# Mutations in a minibinder against an Actinomycetes STAS/SEC14 domain-containing protein

The starting design is a 90-residue minibinder that lays a five-stranded sheet across a mostly helical face of its target, a STAS/SEC14 domain-containing protein from Actinomycetes.

Target sequence: MAEFVDWADWPLLEVRTGDLSAHEARTVVAQALRQALDRGEPFAAVVEIPQVPVRRPRMRGTVEHVRLVKELRPGLAERCRGLVVVMPAHALHDNTKTIRAGAKIWGCPTFAVDDLARARAWARDQLSASASVPPRAASRRIHG

Starting design: SMEKKLLRRFVKRIVKILERKNYKVEKIKEEEDDNGILVAHNLIFKETGDPSRLTVVLDLLKKTIEVFLFDYEGNEIYYEYSIKKLLEQE

In silico complex, binder last:
Amino acid sequence: MAEFVDWADWPLLEVRTGDLSAHEARTVVAQALRQALDRGEPFAAVVEIPQVPVRRPRMRGTVEHVRLVKELRPGLAERCRGLVVVMPAHALHDNTKTIRAGAKIWGCPTFAVDDLARARAWARDQLSASASVPPRAASRRIHG
Amino acid sequence: SMEKKLLRRFVKRIVKILERKNYKVEKIKEEEDDNGILVAHNLIFKETGDPSRLTVVLDLLKKTIEVFLFDYEGNEIYYEYSIKKLLEQE
């Protein structure tokens, strides 16, 4: 578990499950997101999904997926500033409808990309954008 | 509750539509907790035997009925319906 979850750049969370089965990845991602939510502060997450191509998945795990959405969404809506999934280019194409629905499904801003560096950059931008909301205060420019 | 009865009618309506479209529909699971109800079904397209999964969720926090359809190619198709709007249509 610790091998796949990287907290070093918190509040940017990285979950690297590219070498895992779909079932193992779901377990690792679920546990990482639960732990992130337990920390109680805003964060962003980069999730690398399994690289083994399963173009037509079995119906196994679909109920578990919906349970996870139902469980995590309230917390993610409140504390996750961005959730980005790293997947191969062909998976981006094959999952267009799911990707478009991501924010409604998870309750927070979502993105999908085929490049880890771009995913990290997007996630950091989401953290910076939410942190830069200024307090309501009048300010004036004053010159010397 | 009123929301639970609405979910039951909604699911019954979707199942009837799917049966008319030549699907065999079998409920496989129903789960209830403080935040809502999840109802899952196996779907089999009768002409091909292709499997898919329909999961309908009553979400009391979001005040929605949600439809997660996992088709035979692995696509997740999501629809969201406001409980308030659904009740106004009755």

At the centre, binder L38, T55, F68 and F70 gather around target V66, while binder Y78 rests on target A101, K104 and I105. Salt bridges flank this patch, joining binder E31 to target R67 and binder D59 and E66 to target R73. All structures here are modelled, and effects on binding are predicted from them, not measured. Each variant is built on and compared with the baseline, the best design up to that point.

(1) The first variant combines S52K, at a serine that grazes target M59, with F68W, at a strand 4 ring that lies on target V66. It is more likely to bind, by the model, and becomes the baseline. The binder shifts, and W68 reaches target H65, V66, V69 and I105, while K52 stays marginal. The larger indole probably fills the nonpolar space between target helices better, although neither mutation is tested alone.

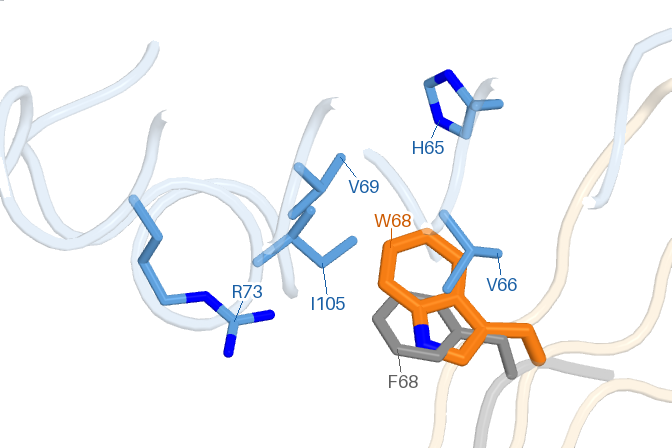
F68W beside target H65, V66, V69 and I105, with the old side chain gray, the new one orange and target residues blue. Here and below, any dashes link polar atoms that lie close in one sampled model; only those that persist from model to model count as bonds in the text.

(2) E31Q and E66A replace the acids paired with target R67 and R73, and K62R changes a loop lysine that lies against target R73 and hydrogen-bonds to the target K104 backbone. The set is expected to hurt greatly. The binder can no longer be placed reliably, plausibly because two salt bridges disappear while a positive charge remains beside target R73.

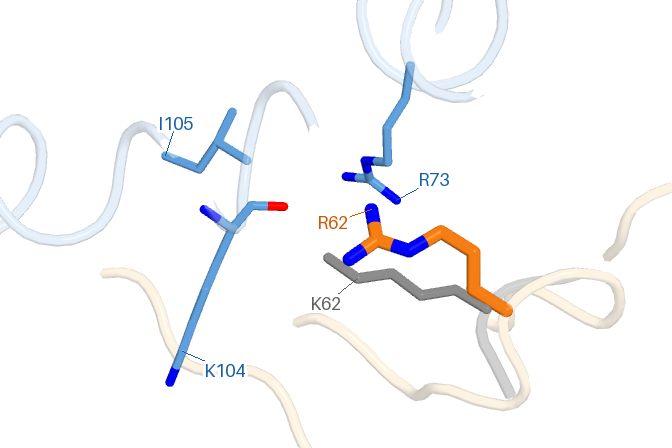
K62R near target R73, K104 and I105, with the variant superimposed on the baseline pose.

(3) L38E alters a strand 2 leucine resting on target V63 and V66, and D59E lengthens an acid paired with target R73. By the model, binding is far less likely, and no dependable arrangement emerges. The likeliest cause is the cost of burying a carboxylate against two valines, though D59E may contribute.

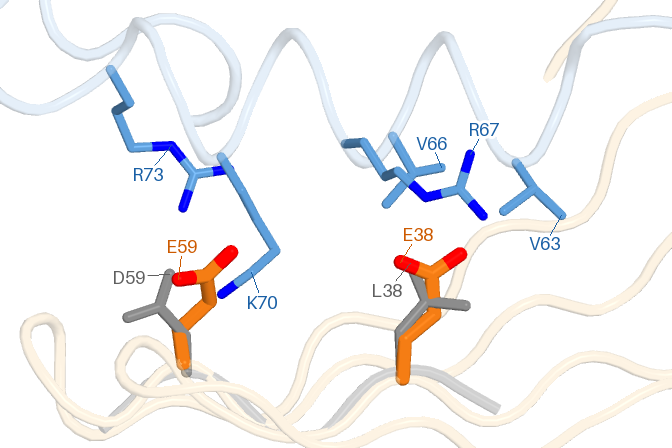
L38E and D59E overlaid on the baseline pose, with target V63, V66, K70 and R73.

(4) E31G and E66H change the binder's partners for target R67 and R73, respectively. This variant is predicted to be much less likely to bind, and its placement is uncertain. Neither glycine nor histidine supplies a negative charge, which suggests, as in variant 2, that at least one of these acids matters.

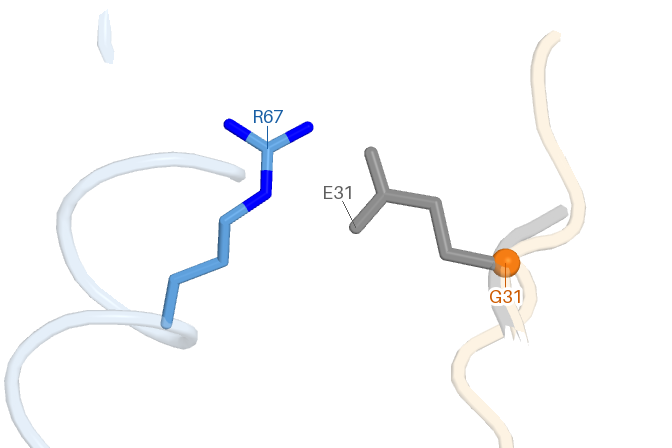
E31G opposite target R67, with the variant set onto the baseline pose.

(5) K62Y replaces the lysine bonded to the target K104 backbone, while D71M and E73Y change acids that only brush target M59 and R58. Together they are expected to hurt. Y62 and M71 make little contact, Y73 leans on target V54, and binder E66 gains a salt bridge to target K70. These gains may not repay the lost backbone hydrogen bond.

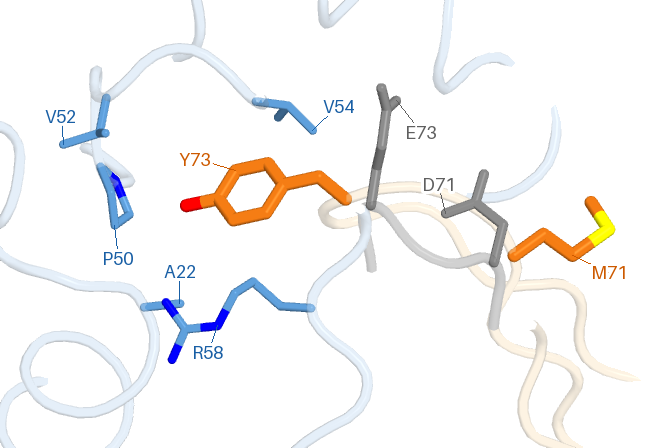
E73Y and D71M with target P50, V52, V54 and R58.

(6) E73R reverses the loop charge near target R58, and E76I replaces a strand 5 glutamate that hydrogen-bonds to target H65 and contacts target T98. The pair is expected to help, and both mutations join the baseline. Binder R73 forms a salt bridge with target D94, and I76 keeps the backbone hydrogen bond and packing at target T98. Binder N75 now bonds to target D94 and T98, and binder I77 meets target K97, although binder positions 68 and 76 let go of target H65. Closer seating along this helix may explain the gain.

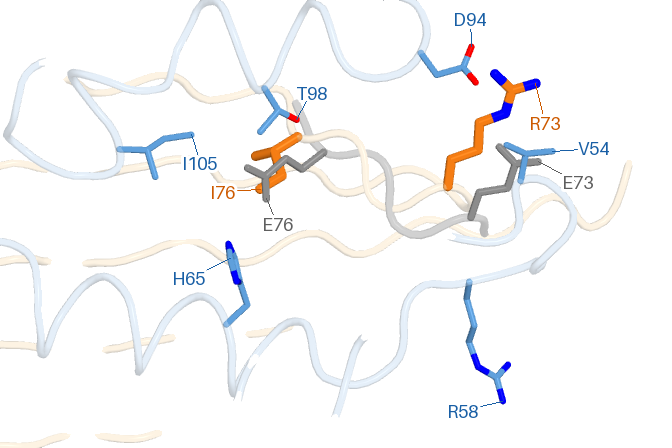
E76I and E73R with target R58, H65, D94 and T98.

(7) V57Q changes a strand 3 valine lying against target K70, and Y78D changes the strand 5 tyrosine on target K104 and I105. Binding becomes far less likely, by the model, with no trustworthy pose. Both mutations put polar groups where nonpolar surface provided packing, which is the probable cost.

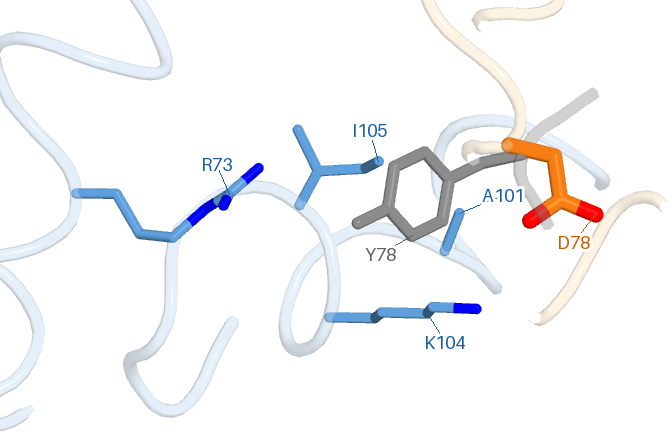
Y78D with target R73, A101, K104 and I105.

(8) Y72F, R73M and Y78I alter, in turn, a loop ring on target P57, the arginine paired with target D94 and the ring on target K104 and I105. They are expected to hurt severely. F72 and I78 keep the same neighbours, M73 turns to target V54, and binder K62 loses its bond to target K104. Isoleucine may cover this patch less well than a broad ring, but that cannot be separated from the lost polar contacts.

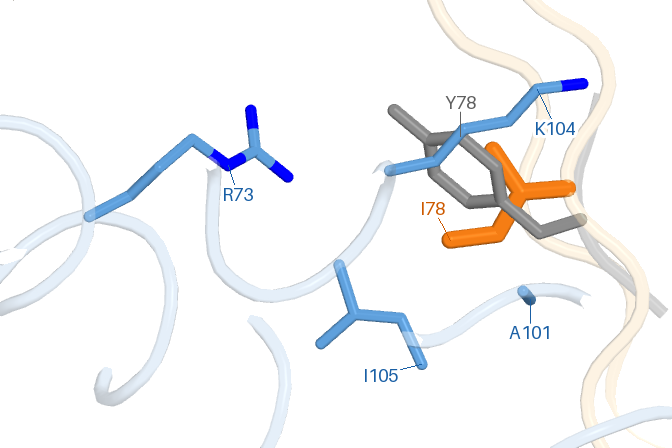
Y78I beside target R73, A101, K104 and I105.

(9) K29H replaces a strand 1 lysine close to the like-charged target R67, V39I changes a residue without lasting target contact, and N75D alters the asparagine bonded to target D94 and T98. The variant is more likely to bind, by the model, and all three mutations are carried forward. H29 rests on target V63, I39 stays out of the interface, and D75 hydrogen-bonds to the target K97 and T98 backbone and the T98 side chain. Reduced repulsion and a carboxylate suited to accepting backbone hydrogen bonds are both plausible reasons.

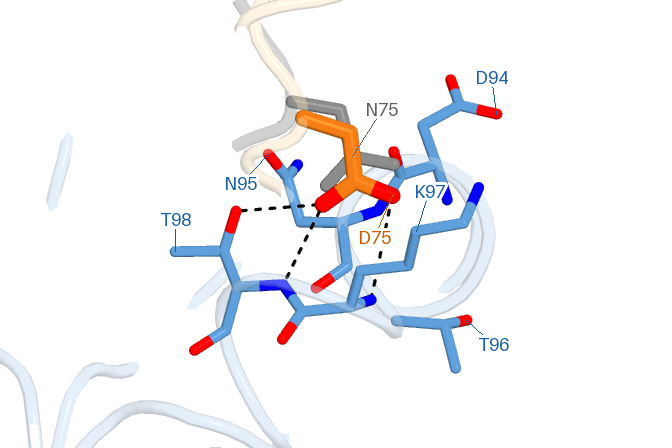
N75D against target D94, N95, T96, K97 and T98.

(10) H29Y enlarges the residue on target V63, and Y78E replaces the tyrosine that covers target K104 and I105 and now also hydrogen-bonds to target R73. The model makes this variant far less likely to bind. The binder sits differently, with Y29 at target R60 and G61 and E78 paired with target R73. A salt bridge seems a poor substitute for the ring, though Y29 may also drive the move.

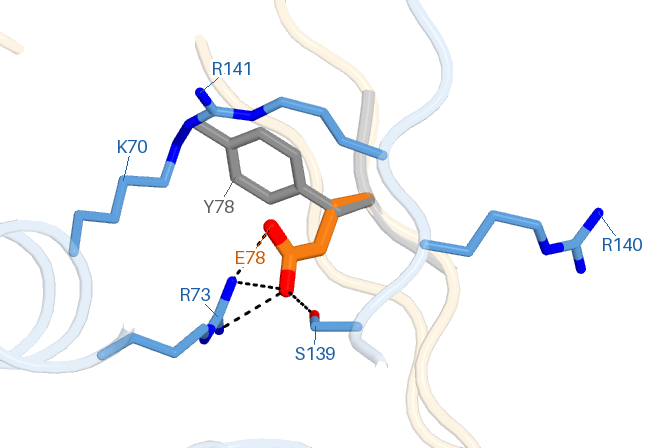
Y78E with target K70, R73 and R140, with the baseline binder superimposed on the variant's pose.

(11) R53Q changes a strand 3 arginine bonded to target T62 and the M59 backbone, and R73Y replaces the binder's partner for target D94. Predicted binding is essentially unchanged, and the baseline stays. Q53 keeps the packing and the bond to target T62, while Y73 lies along target R55 and R56 and makes a backbone hydrogen bond with target R58. Both binder arginines appear replaceable, unless opposing effects cancel.

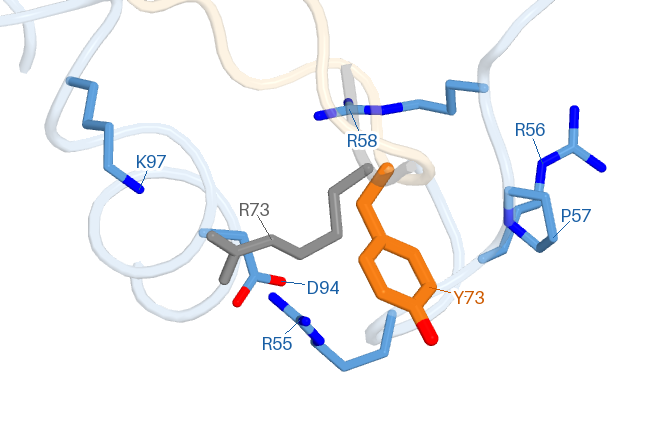
R73Y among target R55, R56, R58 and D94.

(12) A40L and L61F enlarge residues that skim target V63 and P74, and D59E extends an acid paired with target R73. The combination is expected to hurt. E59 reaches both target K70 and R73, L40 remains marginal, and F61 finds no stable partner. These contacts do not explain the decline.

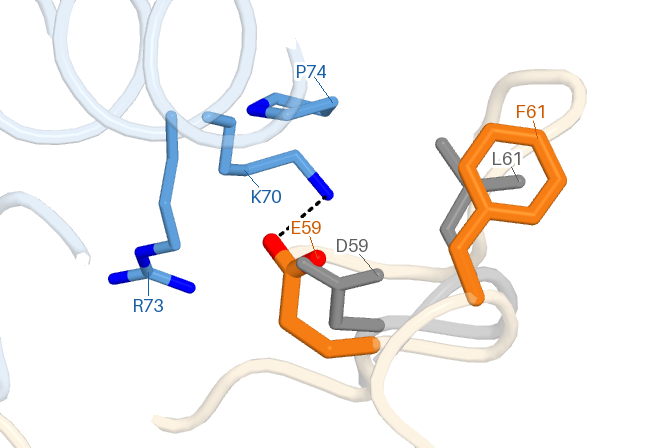
D59E and L61F near target K70, R73 and P74.

(13) E66D shortens the strand 4 acid paired with target R73, and Y72M replaces the ring on target P57. Binding is much less likely, by the model. The binder adopts another pose, with D66 at target K70 and M72 at target K97. The glutamate's reach, the ring's packing, or both may help hold the baseline orientation.

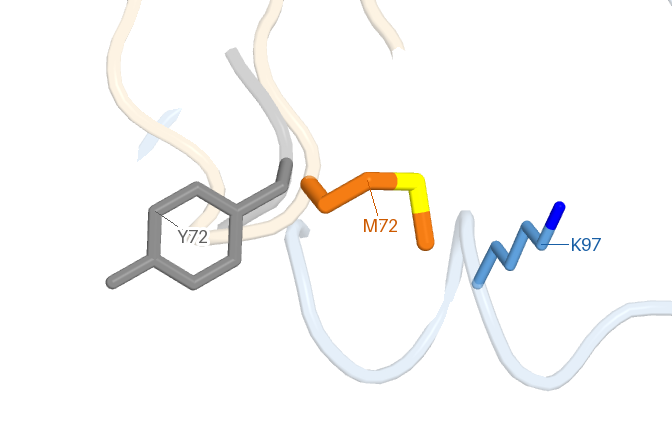
Y72M and target K97, with the baseline binder overlaid on the variant's pose.

(14) A40Y, D71V and E80Y change residues in glancing contact with target V63, M59 and K104, respectively. They are expected to hurt greatly, and the model settles on no reliable placement. A tyrosine at binder position 40 may crowd the target helix, consistent with the decline in the variant carrying leucine there, but neither is tested alone.

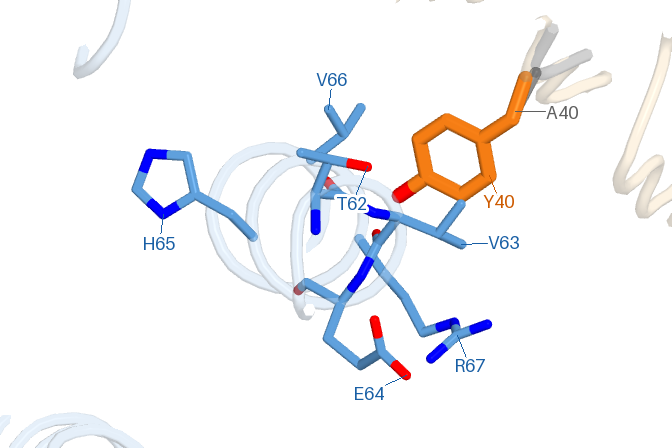
A40Y placed on the baseline pose, beside target T62 through R67.

(15) E66D again shortens the partner of target R73, now alongside D75T at the aspartate bonded to target K97 and T98. The variant is far less likely to bind, by the model. D66 keeps its salt bridge, but T75 exchanges the aspartate's hydrogen bonds for one to the target D94 backbone. Binder K62 and R73 also lose their links to target K104 and D94. Loosening along that helix is a likely cause, and the shorter acid may add to it.

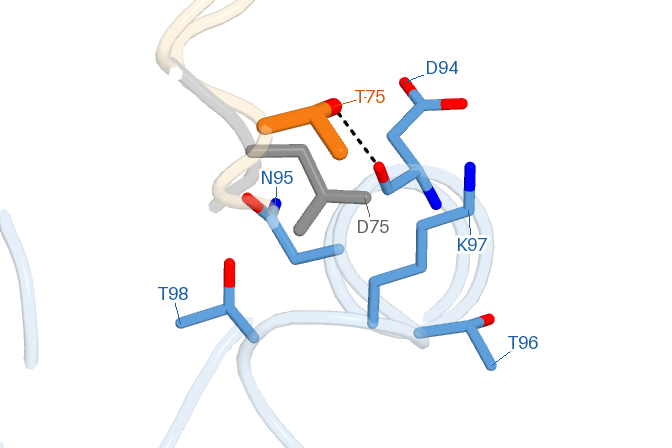
D75T beside target D94, N95, K97 and T98.

(16) D75Y replaces the same aspartate, and Y78W enlarges the ring that contacts target R73, K104 and I105. The pair is expected to hurt. Y75 lies on target A91, D94 and N95, and W78 covers target A101, K104 and I105, but the hydrogen bonds of both old residues are gone. Added bulk apparently does not make up for them.

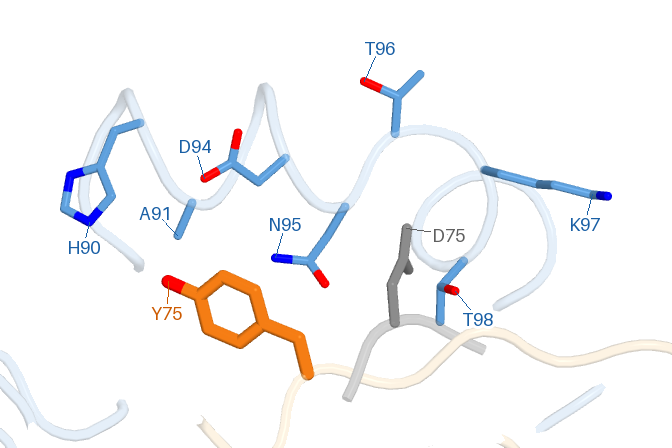
D75Y with target A91, D94, N95, K97 and T98.

The best design overall is variant 9, which carries K29H, V39I, S52K, F68W, E73R, N75D and E76I. By the model, it is far more likely to bind than the starting design, and its interface is predicted with confidence.

Final design: SMEKKLLRRFVKRIVKILERKNYKVEKIHEEEDDNGILIAHNLIFKETGDPKRLTVVLDLLKKTIEVWLFDYRGDIIYYEYSIKKLLEQE

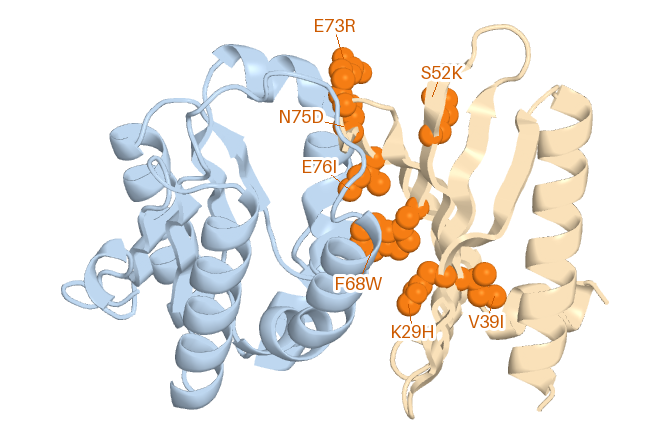
The final complex, with the target pale blue, the binder pale orange and side chains that differ from the start as orange spheres.

Because every variant combines mutations, the preferences of single positions are inferences. The predictions favor a nonpolar centre, with binder L38, W68 and F70 over target V63, V66, V69 and I105, and a tyrosine at binder position 78 on target K104 and I105. Around it they favor acids facing the target's R67, K70 and R73, notably binder E31, D59 and a full-length glutamate at 66, with histidine at 29 in place of a like charge. Along the target's D94 to T98 stretch, they favor a hydrogen-bonding aspartate at binder position 75 beside I76, while binder positions 53 and 73 allow some latitude. They disfavor charge at binder positions 38 and 78, bulk at 40, removal of the flanking acids, and trading hydrogen bonds at 62 or 75 for aromatic bulk.